# Designing a nanobody against a polymorphic toxin type 43 domain

The target is a polymorphic toxin type 43 domain-containing protein from Burkholderiaceae, possibly just one domain of it.

Target sequence: MKNYYPSGGGVEFVYDPTTSTFAVGAPKAGLFDGSPHQKLVQSIGAKDGNVVGGTFSRAPDGSIITTENSGHYGQNWTPQIEKQFQEWLSKRVGVTVNHQRWGSR

Starting nanobody (numbered sequentially, not by an antibody scheme): QVQLVESGGGLVQAGGSLRLSCVVSGSISSNYVMGWYRQAPGKQRELVAAIESDGSINYVDSVKGRFTISKDNAKKTVYLQMNSLKPEDTADYFCNLDIYDDFFRIVWGQGTQVTVSS

Here is the predicted structure of the unmutated complex.
Amino acid sequence: MKNYYPSGGGVEFVYDPTTSTFAVGAPKAGLFDGSPHQKLVQSIGAKDGNVVGGTFSRAPDGSIITTENSGHYGQNWTPQIEKQFQEWLSKRVGVTVNHQRWGSR
Amino acid sequence: QVQLVESGGGLVQAGGSLRLSCVVSGSISSNYVMGWYRQAPGKQRELVAAIESDGSINYVDSVKGRFTISKDNAKKTVYLQMNSLKPEDTADYFCNLDIYDDFFRIVWGQGTQVTVSS
């Protein structure tokens, strides 16, 4: 995970705060159905109502940048989930996580 | 979809042994890390042991020489052999799987309780 640098501007991720289960990237075509975020949720067996989603990228300094940009799962973010996610991911990967709220959230 | 099921927890006297098993159902990639974590009441979940797909193994210092992680690829199972158990080893033990092939996933089991009595 520490050496995971997705190409381009970043890739979709989903996080289930009830289980600390996480998926990031682009599953190959035909493995799962729906939007990119929905495919990731299927890959980890999570329930839609429990999941937050966004995009994941790496900064030049190696830190992680996350957003709340997800049509299906962006609305599920709360300040409590943001704090939990940031702390969990940074400890798990060993790098700084800069989470970017979307809009007035 | 990938699921992890732990077993082998229970009550044991200090100095005793237990063997935990974690069975993976679903597709396993060739590029992964499997590990055991534990969480005692009032403490954070901590890594105990990890084994990579290439066979590389790591332990936390407090269990070195007492615990052994191993895997059986044919059964899609990882084991934690726990010898010389101490009351301080009492915790919920969780199996963890990081999968990093075409996309990355972090998956957890539900946990199995280990209680070491004096």

Every structure and effect on binding here is a computational call from a predicted interface, not a measurement.

## The CDR3 tip

Round 1 puts valine in place of Phe103 and tryptophan in place of Phe104, which computes as negative for binding against the starting design, our first reference. The original Phe103 rests on the target's Gly25–Pro27 loop, Leu40 and Ser43, and Phe104 on its Met1, Phe22 and Val24. The variant has no reliable pose, so neither substitution can be singled out.

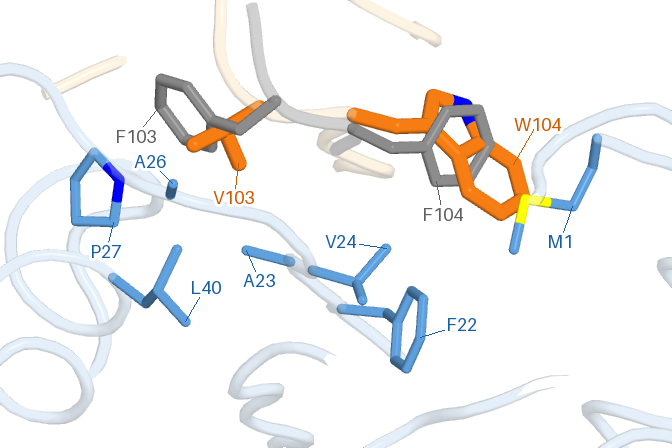
Valine at 103 and tryptophan at 104 near target Met1, Phe22 and Leu40, with old side chains gray, new ones orange and target residues blue. In every panel, a dashed line is a polar contact in that particular model; the description keeps to bonds found in a majority of the models.

In round 2, serine in place of Phe103 and lysine in place of Arg105 yield a binder predicted to match the reference. Both positions lose steady contact, including Arg105's with target Ala23, Ser43 and Ile44. The nanobody docks differently, though, so the tie says little about the original pose. The reference stays.

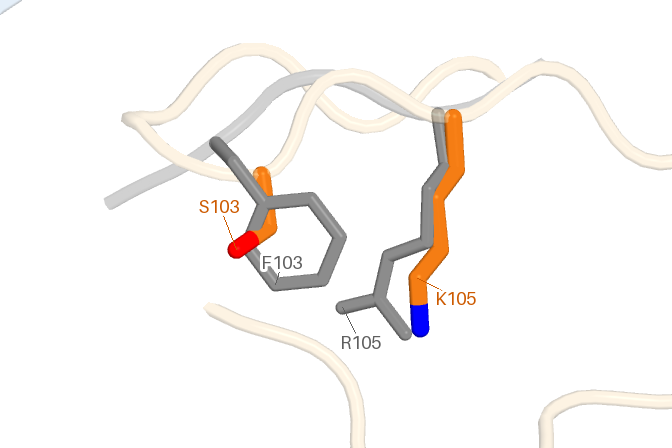
Serine at 103 and lysine at 105, with the old binder overlaid on the new pose and no target residue close enough to draw.

When you put in aspartate in place of Asn96 and tryptophan in place of Asp102 for round 3, predicted affinity falls. The original residues hydrogen-bond to target Arg92 and the backbone of target Lys28, respectively. No dependable pose emerges to show which change hurts.

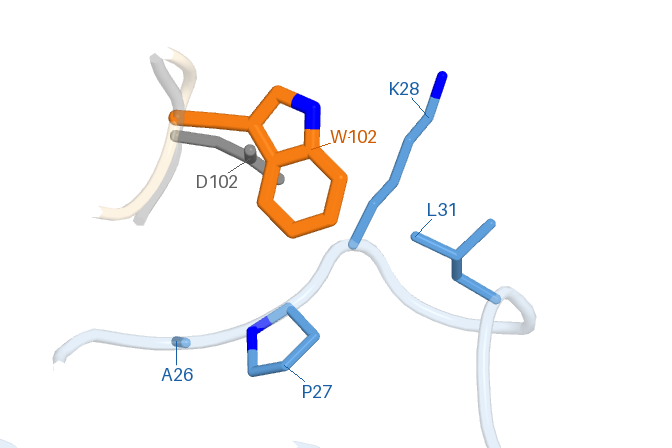
Tryptophan at 102 beside target Pro27 and Lys28.

Round 4's variant, with tyrosine in place of Phe104 and serine in place of Arg105, is a weaker predicted binder. It adds a hydroxyl at a greasy site and shortens the side chain that lay against the target's Ser43–Ile44 helix. Either could matter, but the pose is too uncertain to tell.

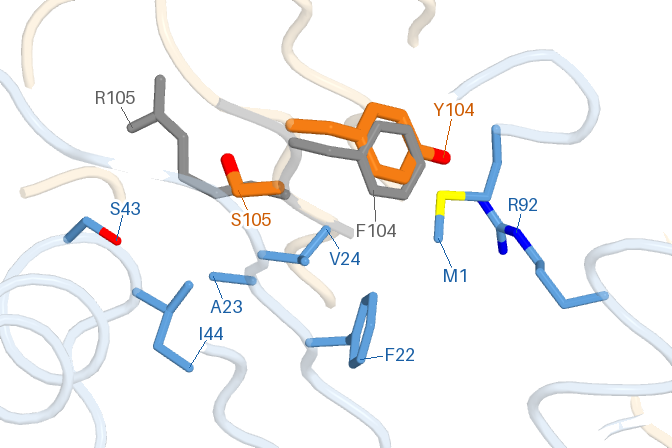
Tyrosine at 104 and serine at 105 near target Phe22, Val24 and Ile44.

When isoleucine in place of Phe104 is modeled in round 5, the complex is greatly stabilized, and this becomes the reference. Position 104 keeps its backbone hydrogen bond with target Val24, while its packing shifts from target Met1, Phe22 and Val24 to Met1 and Tyr4. Framework Gln44 also gains a hydrogen bond to target Lys91. A compact, branched hydrophobe probably fits this strand edge better than a ring.

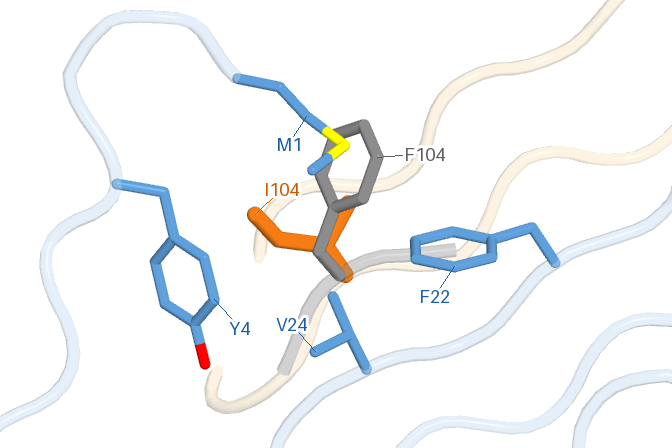
Isoleucine at 104 among target Met1, Tyr4, Phe22 and Val24.

## The CDR3 flanks

Round 6, lysine in place of both Arg105 and Ile106, computes as strongly negative for binding, with no trustworthy pose. Ile106 pairs with the backbone of target Phe22 and nestles against Phe22, Trp88 and Arg92. A positive charge beside that arginine is a plausible culprit, though it isn't tested alone.

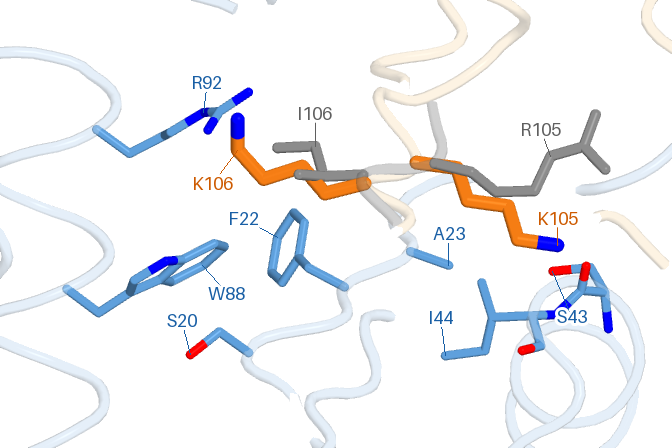
Lysines at 105 and 106, overlaid on the earlier pose near target Phe22, Trp88 and Arg92.

Aspartate in place of Ile104, applied in round 7, yields a much looser predicted binder that never settles into a convincing pose. A carboxylate is costly to strip of water and likely cannot replace isoleucine's packing against target Met1 and Tyr4.

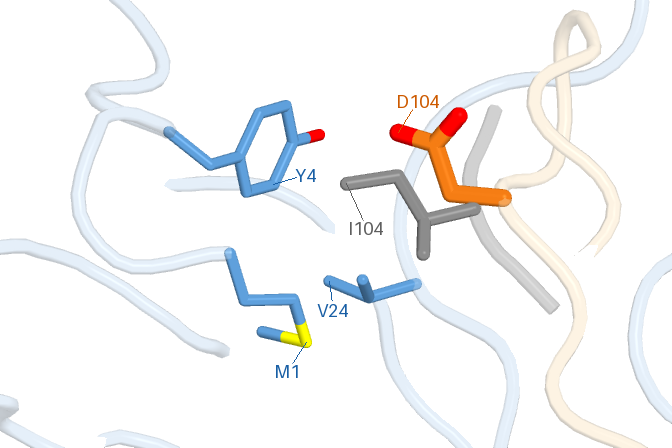
Aspartate at 104, overlaid on the earlier pose near target Met1, Tyr4 and Val24.

With glutamate in place of Asp98 and glutamine in place of Ile106 in round 8, predicted affinity falls sharply. Both original residues touch target Arg92, one through a salt bridge and one through packing. Without a reliable pose, this round cannot separate the two changes.

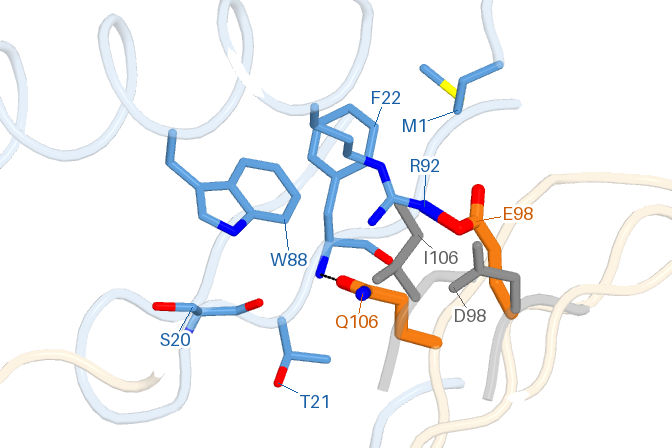
Glutamate at 98 and glutamine at 106 near target Met1, Phe22 and Arg92.

Round 9's variant, with glutamate in place of Asp98 and histidine in place of Tyr100, is a stronger predicted binder and becomes the reference. Glu98 keeps the salt bridge to target Arg92 and, being one carbon longer, also reaches the backbone of target Met1. His100 leans on Met1 as the tyrosine did. The new hydrogen bond is an appealing explanation, but the pair shares the credit.

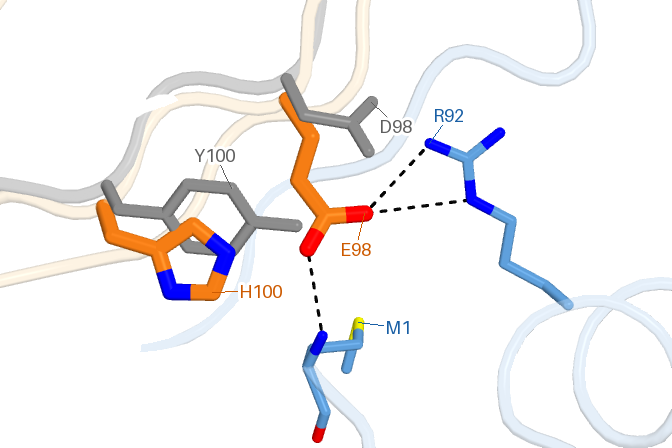
Glutamate at 98 and histidine at 100 with target Met1 and Arg92.

Modeling glutamine in place of Ile106 alone in round 10 greatly destabilizes the complex. Gln106 hydrogen-bonds to the target's Phe22 backbone but gives up the packing on Phe22, Trp88 and Arg92. The binder's Tyr37 and Asn96 lose their hydrogen bonds to Arg92, and Glu98 its bond to Met1. A few new contacts elsewhere apparently cannot compensate.

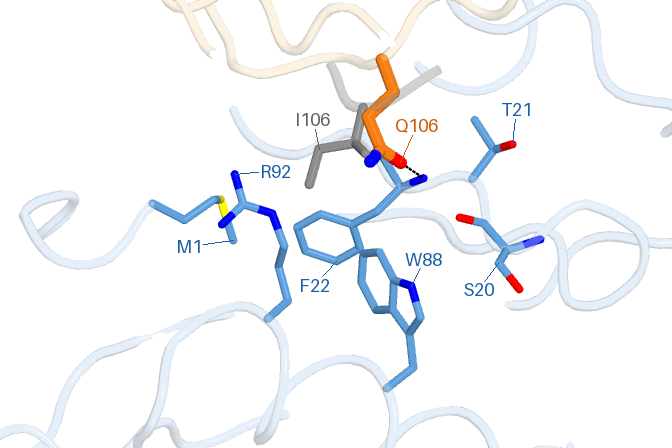
Glutamine at 106 near target Phe22, Trp88 and Arg92.

## CDR2 and position 106

Round 11 combines tryptophan in place of Ala50 with glutamine in place of Ile106. It computes as strongly positive for binding and becomes the reference. Ala50 had no steady contact, whereas Trp50 lies against target Arg92, and an indole is a good partner for arginine's flat, charged group. Gln106 again bonds to the target's Phe22 backbone. In the framework, Tyr37 switches its hydrogen bond from target Arg92 to Trp88, and Arg45 gains one to the target's Thr19 backbone.

Trp50 is the only difference from round 10, so it accounts for the turnaround, perhaps by restoring packing around Arg92.

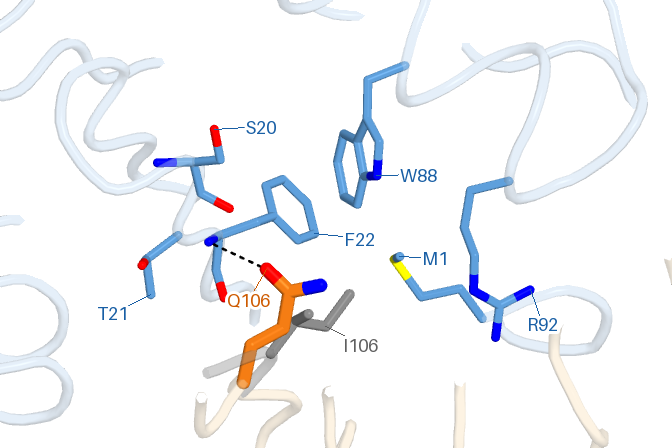
Glutamine at 106 in the Trp50 variant, near target Phe22, Trp88 and Arg92.

Valine in place of Gln106, applied in round 12, yields a much looser predicted binder. Valine recovers the isoleucine-style packing on target Phe22, Trp88 and Arg92, but the framework bonds from Tyr37 and Arg45 disappear. With Trp50 present, a hydrophobe here seems to pull the binder away from a better overall arrangement.

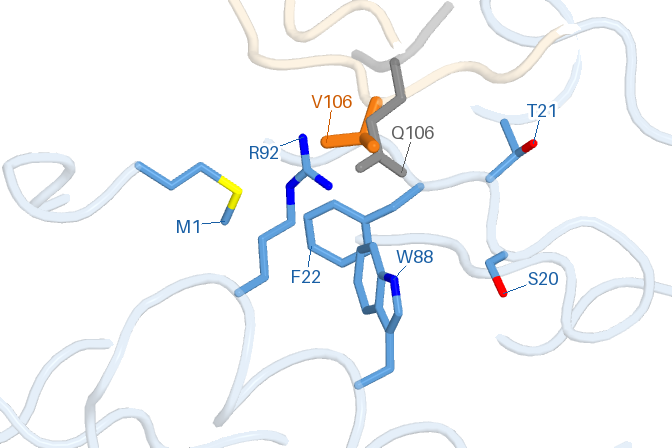
Valine at 106 against target Phe22, Trp88 and Arg92.

## Across CDR3 and CDR1

When you put in arginine in place of Asp102 and methionine in place of Phe103 for round 13, predicted affinity drops steeply and the pose becomes unreliable. The pair places a positive charge beside target Lys28 and removes the ring from target Pro27 and Leu40. Either could be responsible.

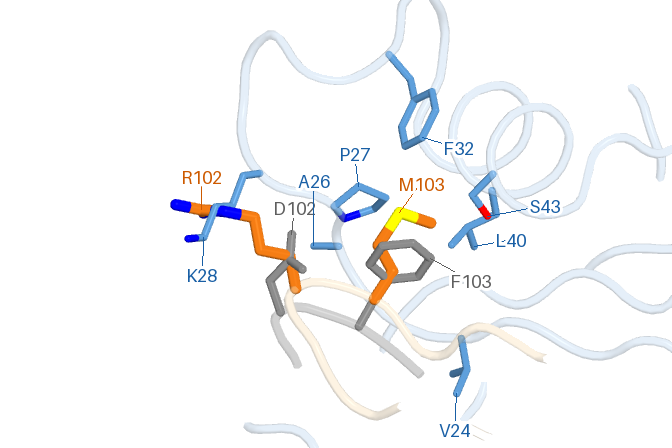
Arginine at 102 and methionine at 103, overlaid on the earlier pose near target Pro27, Lys28 and Leu40.

Round 14's variant, with tyrosine in place of Phe103 and lysine in place of Arg105, is predicted to bind about equally well, so the reference stays. Tyr103 preserves the ring's packing and adds a hydrogen bond to target Ser43, with no net benefit for the pair. Position 105 only grazes the target with either side chain.

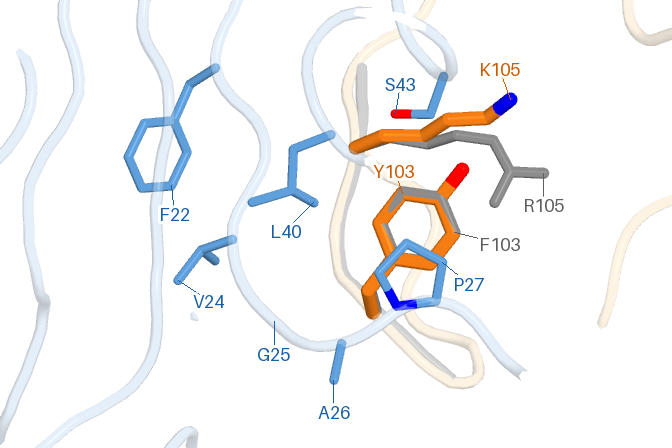
Tyrosine at 103 and lysine at 105 near target Pro27, Leu40 and Ser43.

When aspartate in place of Glu98 is modeled in round 15, the complex is greatly destabilized. The salt bridge to target Arg92 survives, but the shorter side chain no longer reaches target Met1, and the binder's Trp50 slips off Arg92. This single change suggests that length matters here as well as charge.

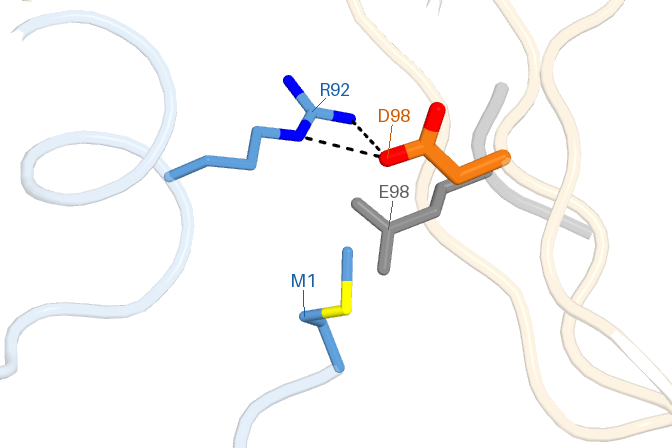
Aspartate at 98 with target Met1 and Arg92.

Round 16, aspartate in place of Phe103 and glutamate in place of Gln106, computes as strongly negative for binding. No credible pose remains. The substitutions bring charges toward target Leu40 and Phe22, largely nonpolar surroundings that probably suit them poorly.

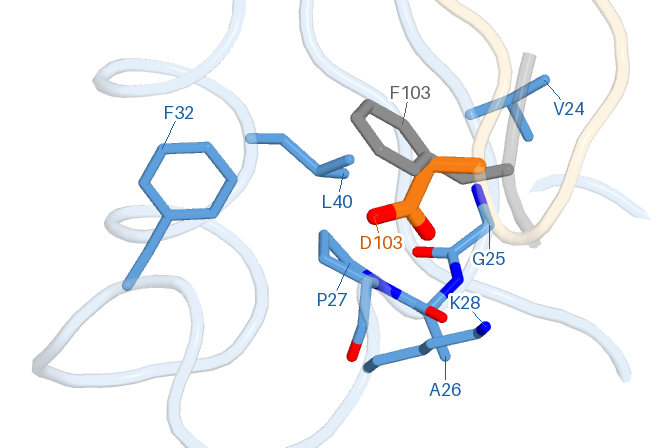
Aspartate at 103, overlaid on the earlier pose near target Pro27 and Leu40.

Proline in place of Phe103 and lysine in place of Arg105, applied in round 17, yield a much looser predicted binder with an uncertain pose. Since round 14 tolerates the lysine, suspicion falls on proline, which removes the aromatic ring and constrains the backbone next to Ile104.

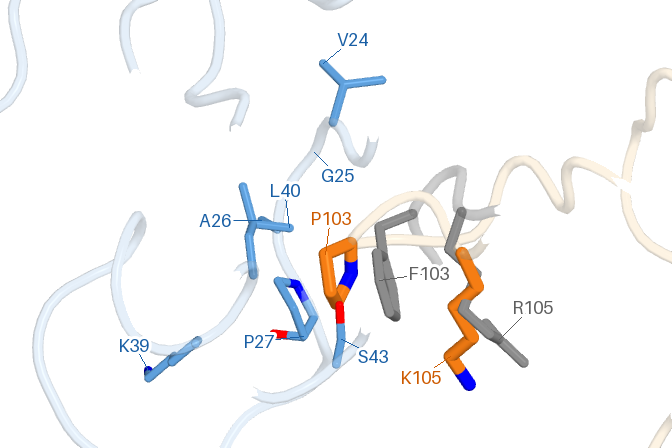
Proline at 103 and lysine at 105, overlaid on the earlier pose near target Pro27, Leu40 and Ser43.

With proline in place of Val33 and leucine in place of Gln106 in round 18, predicted affinity falls sharply. Position 33 loses its faint touch on target Arg92. Leu106 packs against target Phe22, Trp88 and Arg92, while the binder's Tyr37 loses its bond to Trp88. That echoes round 12, although the CDR1 proline may contribute too.

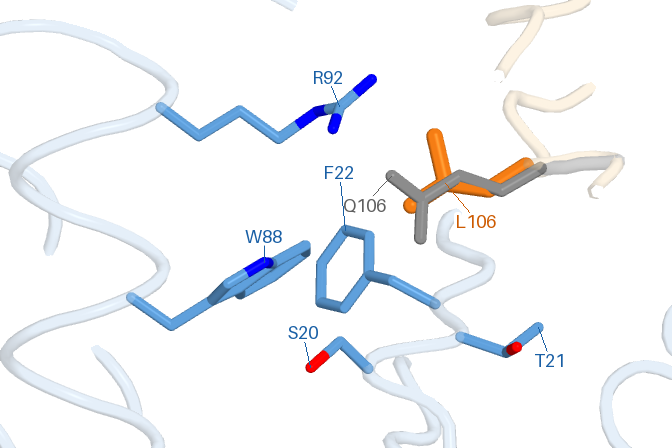
Leucine at 106 against target Phe22, Trp88 and Arg92.

## What the target wants

The best design is round 11's, carrying Trp50, Glu98, His100, Ile104 and Gln106. It has a confidently modeled interface and is predicted to bind far better than the start.

Final sequence: QVQLVESGGGLVQAGGSLRLSCVVSGSISSNYVMGWYRQAPGKQRELVAWIESDGSINYVDSVKGRFTISKDNAKKTVYLQMNSLKPEDTADYFCNLEIHDDFIRQVWGQGTQVTVSS

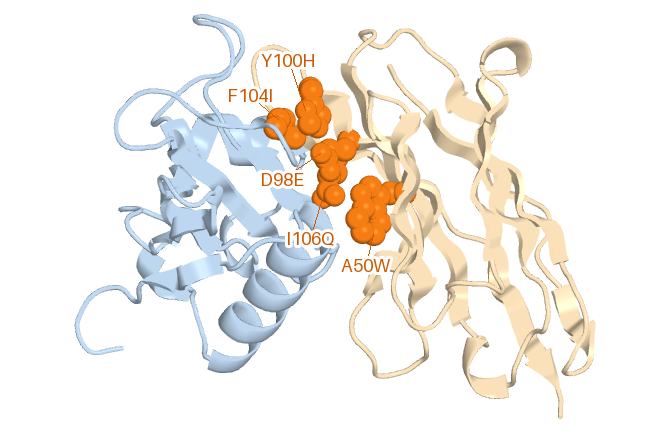
The final complex, with the target pale blue, the binder pale orange and side chains that differ from the start as orange spheres.

The predictions favor a CDR3 that hydrogen-bonds along the target's Phe22–Val24 backbone. Binder position 104 wants a compact hydrophobe against target Met1 and Tyr4. In this pose, 103 suits an aromatic ring over target Pro27 and Leu40, with Asp102 beside target Lys28, while 105 accepts arginine or lysine.

Target Arg92 is the other anchor. The models favor tryptophan at binder position 50 against it, and glutamate at 98 to span from it to Met1. Glutamine at 106 is favored only alongside Trp50, where framework Tyr37 and Arg45 also bond to the target.

They argue against aspartate at 104, shortening Glu98, and valine or probably leucine at 106 once Trp50 is present. On weaker evidence from paired substitutions, avoid charge or proline at 103, charge at 106, and bulky or positive residues at 102.